# Fitting a minibinder to a PASTA domain protein

How does a small protein grip a surface that is mostly comfortable in water? The site here, on a PASTA domain-containing protein from an unclassified Pseudonocardia, mixes glutamines, aspartates and arginines with a few hydrophobic side chains. A binder has to cover the oily spots while giving polar groups partners to make up for the water they lose.

The starting design is a helical minibinder of 80 residues, and each mutant is compared with the best so far, called the working design. All structures and binding changes described here are a computer model's predictions, not laboratory observations.

Target sequence, possibly a single domain of the protein: MAEPTPIAAAPVATSWTMPNLVGTGLQDAQDAIQTLTSYGIAITKSHDATGAGRRQILDRDWKVCDQNVSPGATITSGTLIDFGAAKLSESC

Starting binder: MSEDEVLSELLSVFQQILRKVSRSNPKFAEIYREIESMSEEEIIDLIMKNGDEFLRAFDERDRRLFEFYLDKYMDYRRRR

The predicted pose of the binder on its target:
Amino acid sequence: MAEPTPIAAAPVATSWTMPNLVGTGLQDAQDAIQTLTSYGIAITKSHDATGAGRRQILDRDWKVCDQNVSPGATITSGTLIDFGAAKLSESC
Amino acid sequence: MSEDEVLSELLSVFQQILRKVSRSNPKFAEIYREIESMSEEEIIDLIMKNGDEFLRAFDERDRRLFEFYLDKYMDYRRRR
């Protein structure tokens, strides 16, 4: 037997490495997770990092101040990702 | 989850899924741009009046997630 036959086709990735998205726009951060995972993580969460309880309905008006999953950590389709965000004009 | 938290999740999920659909569908691209100038109440009204059309555009996973939060939100509204 000259070459072994592959047992199975290469699977699509089911785990990824969490990037550092602190300091990026919230919309860009959510897009980055969706792109990295090929929508394996289709939805990310956010909250008002200032504690004022404002909703991030227009995510392009917000920036990422913190992320609950550390850069370099392994993420999967079941990982809950939550960005703390502030308005573009505010300090984190 | 409080009603406020459920509403936040509903609106966040709707916006993210609509953004996804809008990238490949000009009709939904126009709708996505419109919601960016709407109040929360207006977006909720849009969801209630056009829900079936949105659900037909969403894939099965997105539809299930959206319906989960929509159902939870409607439960709160029925209580008061």

1. What does Q16M do in the binder's first helix, where Gln16 rests against target Gln30 and Ile43 and hydrogen-bonds to the backbone of target Thr44? It is predicted to weaken binding greatly. No reliable bound arrangement emerges, possibly because methionine matches glutamine's bulk but lacks its hydrogen-bonding amide.

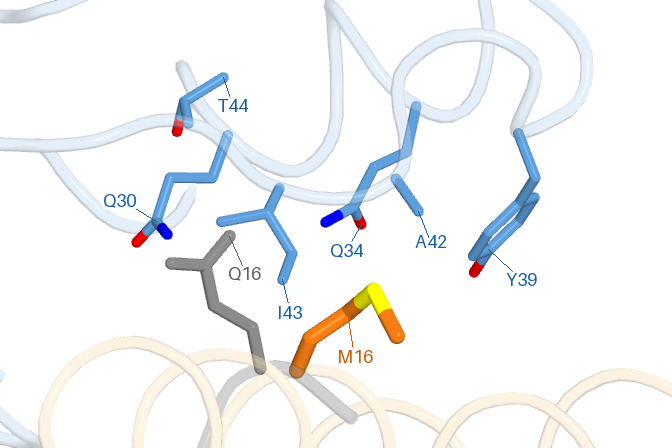
Q16M, with the old side chain gray, the new one orange, and target residues including Gln30, Ile43 and Thr44 blue. Only one of the repeated predictions is pictured each time, with dashes for its possible hydrogen bonds; the description keeps to bonds found in a majority of the models.

2. How does E40D fare in the third helix, where binder Glu40 lies against target Arg55 and forms a salt bridge with it? The mutant comes out far behind in the prediction, and its placement on the target is uncertain. Aspartate keeps the charge but is a carbon shorter, so reach may matter.

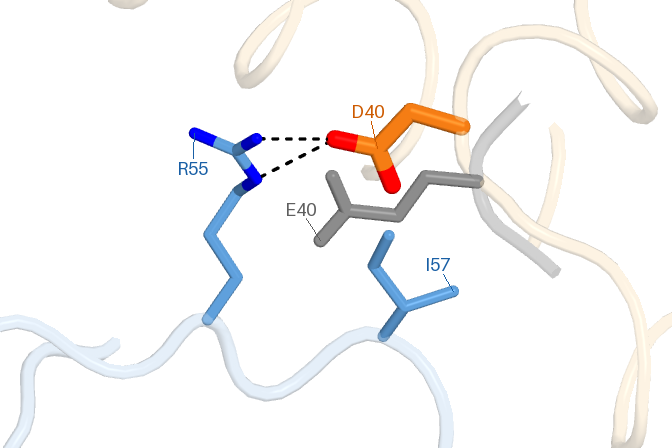
E40D beside target Arg55 and Ile57.

3. What if Q16K puts a positive charge where binder Gln16 meets target Gln30, Ile43 and Thr44? This is expected to be a much weaker binder, with no dependable docking. Lysine can donate hydrogen bonds but cannot accept them, and together with the methionine result this suggests that the spot suits a neutral amide.

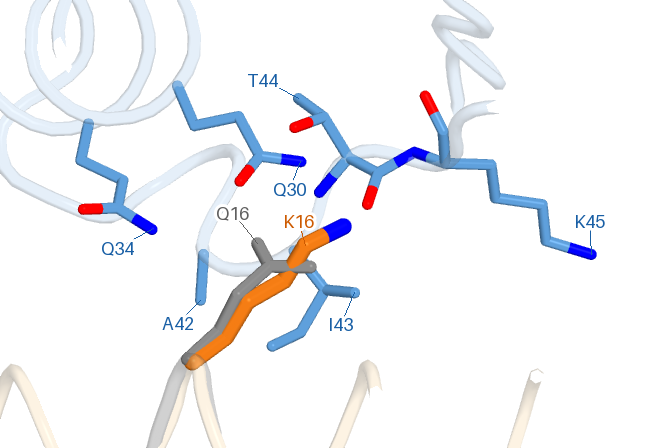
Q16K, laid onto the working design's pose, near target Gln30, Ile43, Thr44 and Lys45.

4. What happens when E40Q neutralizes binder Glu40, the salt-bridge partner of target Arg55? The replacement is computed to be highly unfavorable, and the complex is too uncertain to read. Since neither glutamine's length nor aspartate's charge suffices, the position probably needs both.

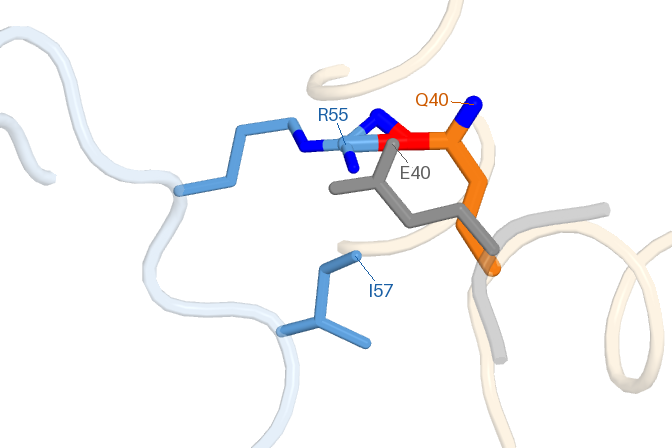
E40Q with target Arg55 and Ile57.

5. Binder Arg61, in the fourth helix, hydrogen-bonds to the backbone of target Tyr39, so what follows from R61M? Binding is predicted to weaken. Methionine finds no lasting contact with the target, and binder Leu7 also loses its packing against target Arg55. The missing hydrogen-bond donor is a likely cause.

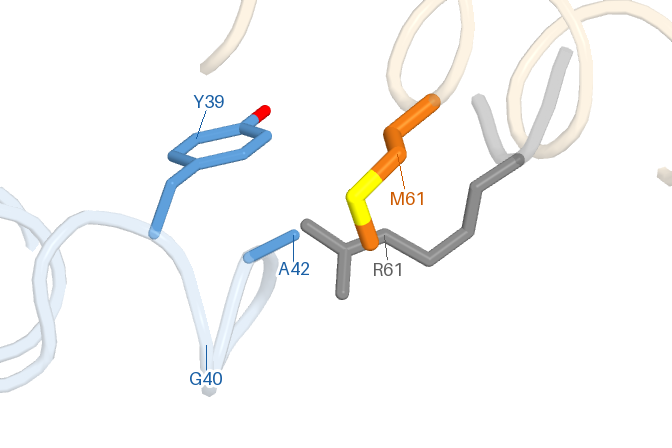
R61M near target Tyr39, Gly40 and Ala42.

6. What comes of I17M, at a first-helix isoleucine that only grazes target Ile43? It is predicted to be severely damaging, leaving no trustworthy bound structure. So faint a contact does not explain this, though isoleucine may help the binder's own helices pack.

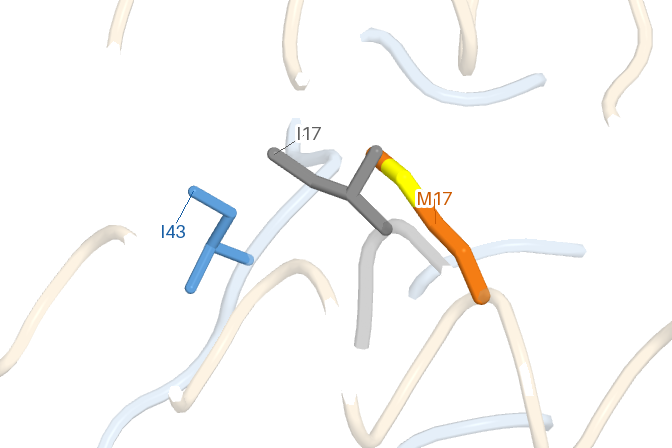
I17M next to target Ile43.

7. Binder Leu7 leans on target Arg55 from the first helix, so how does an acid do there, in L7E? It falls far behind in the prediction, and the binder's position becomes unclear. Although glutamate could in principle pair with arginine, leucine's hydrophobic packing may be worth more.

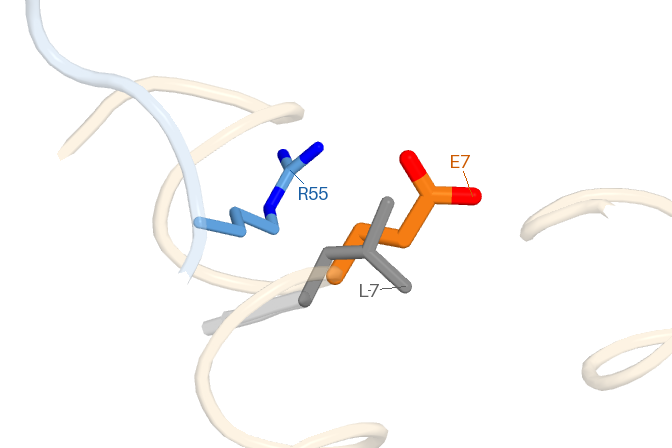
L7E, laid onto the working design's pose, beside target Arg55.

8. What is the effect of R19S, where binder Arg19 forms a salt bridge with target Asp31 and both touches and hydrogen-bonds to target Gln27? A much weaker binder is expected. No convincing complex results, plausibly because serine has neither the reach nor the charge to engage that target helix.

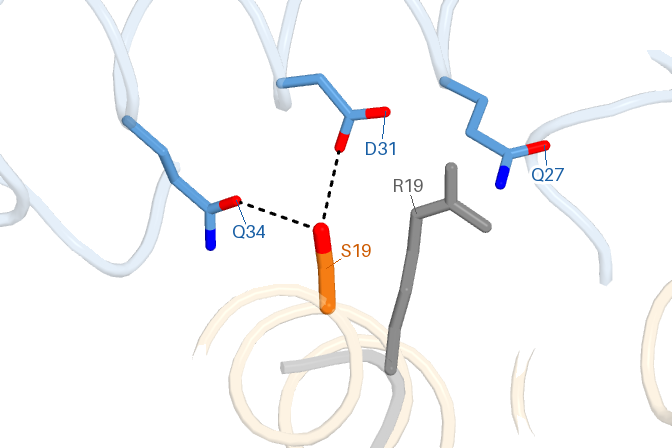
R19S facing target Gln27, Asp31 and Gln34.

9. How about L7I, which exchanges the leucine resting on target Arg55 for its isomer? This is computed to be strongly unfavorable. Isoleucine still lies against the arginine, so the contacts offer no explanation. With glutamate also disfavored, leucine's particular shape may matter, or its greater readiness to form a helix.

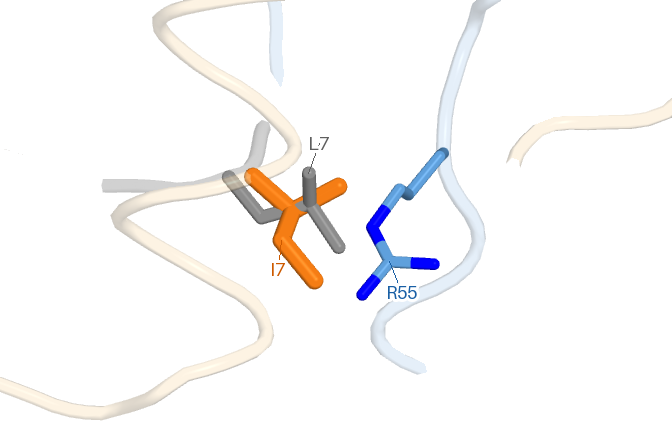
L7I alongside target Arg55.

10. Binder Lys20 sits against target Tyr39, so what does K20H bring? It is predicted to strengthen binding and joins the working design. Histidine keeps the tyrosine contact, and its ring may suit an aromatic neighbor better than a flexible chain does. Elsewhere, binder Gln16 gains hydrogen bonds with target Gln34 and Thr44, and binder Arg19 gains a salt bridge with target Asp59. Binder Asp4 and Ser8 lose hydrogen bonds to target Arg55, and binder Leu7 stops packing there, so the benefit may reflect a shift of the whole helix.

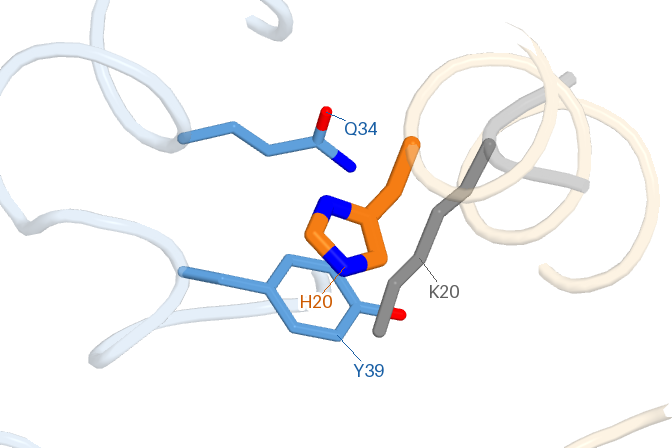
K20H with target Gln34 and Tyr39.

11. What does R23Q do, now that binder Arg23 pairs with target Asp31 and hydrogen-bonds to target Gln34? It comes out behind in the prediction. Glutamine only brushes the aspartate, which suggests that arginine's length and positive charge are useful here.

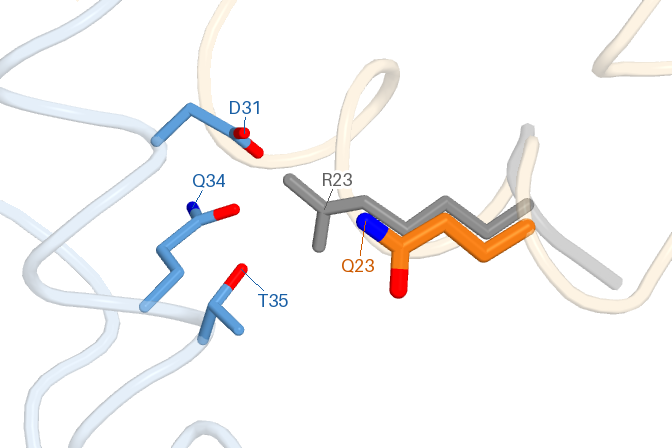
R23Q near target Asp31, Gln34 and Thr35.

12. How does L11M fare, at a first-helix leucine now only lightly touching target Ile57? The replacement is computed to be favorable and is kept along with K20H. Methionine settles against Ile57, probably because its longer, flexible chain spans the gap. Binder Leu7 also comes to rest on that isoleucine, and binder Gln15 gains a hydrogen bond to the backbone of target Asp59.

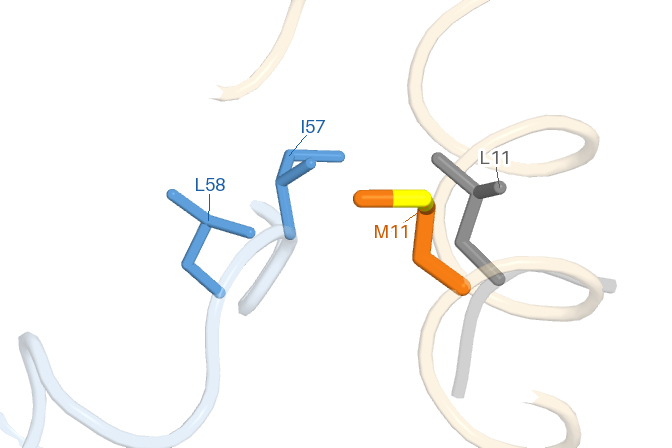
L11M beside target Ile57 and Leu58.

13. What if D4E lengthens binder Asp4, which lies against target Arg55 near the start of the first helix? It is predicted to be advantageous and is carried forward too. Glutamate scarcely meets the arginine, so direct contacts do not account for the gain. One possibility is that glutamate, a better helix former than aspartate, steadies this end of the binder.

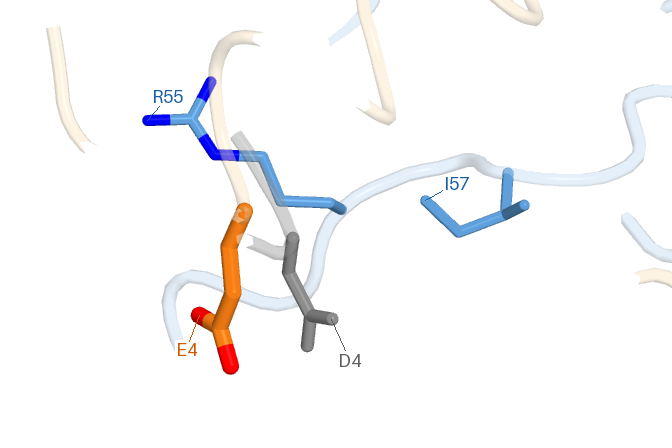
D4E with target Arg55 and Ile57.

14. Binder Asp62, in the fourth helix, touches and hydrogen-bonds to target Tyr39, so what happens with D62Y? The mutant is expected to be a weaker binder. The new ring covers target Tyr39, Ala42 and Ile43, and binder Ile17 now packs against the same patch. However, the hydrogen bond disappears, and binder Arg23 loses its packing against target Gln34. The added hydrophobic contact apparently does not repay those losses.

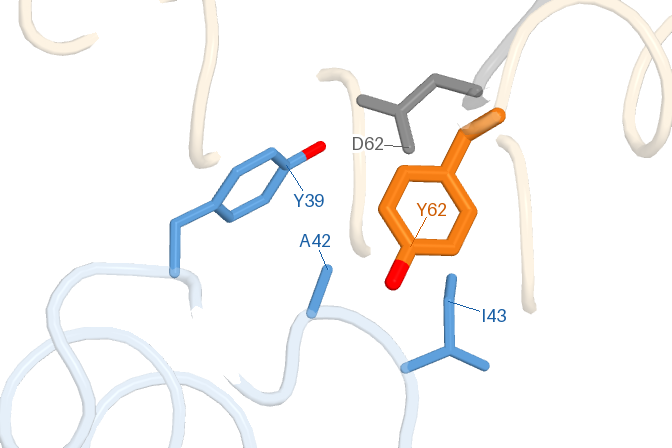
D62Y among target Tyr39, Ala42 and Ile43.

15. What results when I17A trims binder Ile17, which just skims target Tyr39 and Ile43? Binding is predicted to weaken sharply, and the binder cannot be placed with any assurance. As with methionine, the contacts say little, but both outcomes would fit a structural role for isoleucine's branched shape.

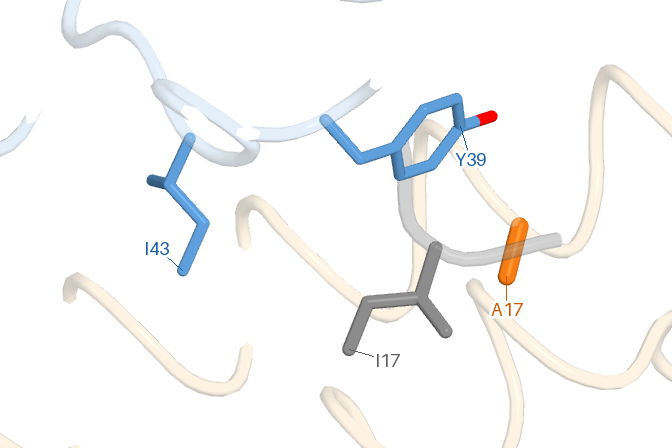
I17A near target Tyr39 and Ile43.

16. What does S8A do to binder Ser8, which nestles against target Arg55? It is predicted to be tolerated, with essentially no change, and the working design keeps serine. Alanine makes the same contact, suggesting that the hydroxyl adds little at this stage.

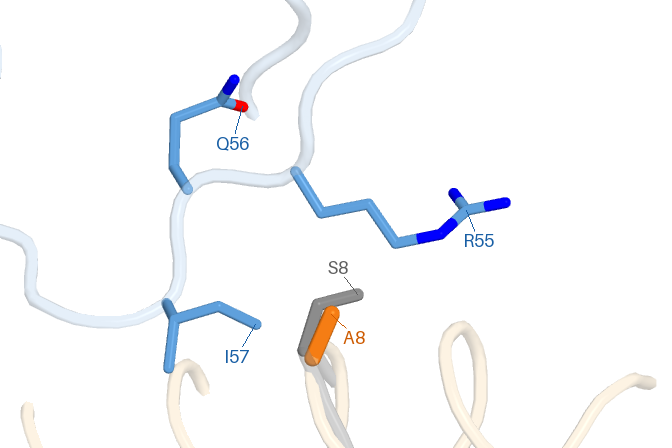
S8A beside target Arg55, Gln56 and Ile57.

The best design overall is D4E+L11M+K20H, which comes out far ahead of the start in the prediction and has a confidently modelled interface.

Final binder: MSEEEVLSELMSVFQQILRHVSRSNPKFAEIYREIESMSEEEIIDLIMKNGDEFLRAFDERDRRLFEFYLDKYMDYRRRR

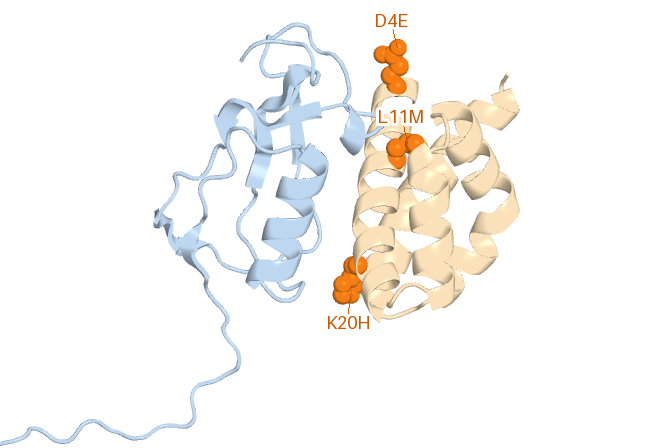
The final complex, with the target pale blue, the binder pale orange, and the side chains of D4E+L11M+K20H as orange spheres.

So what does this target want from a binder? The predictions favor a first helix that carries most of the interface through long polar side chains. An amide at binder position 16 hydrogen-bonds to target Thr44, while arginines at 19 and 23 pair with target Asp31. Around them, histidine is preferred to lysine at binder position 20, against target Tyr39, and methionine to leucine at 11, against target Ile57. Binder position 4 favors glutamate over aspartate, and position 8 accepts serine or alanine.

Beyond that helix, the predictions favor keeping binder Arg61 and Asp62 near target Tyr39. They also favor glutamate at binder position 40, though that was tested only in the starting design. In the final model it lies against target Ile57 and Leu58, and binder Glu5 supplies the salt bridge to target Arg55.

The changes to avoid, by these predictions, are trading hydrogen-bonding groups for hydrophobic bulk, shortening or neutralizing salt-bridge partners, and assuming that binder Leu7 and Ile17 are free to vary because they touch little of the target. At both positions, even a similar hydrophobic side chain is computed to be highly unfavorable.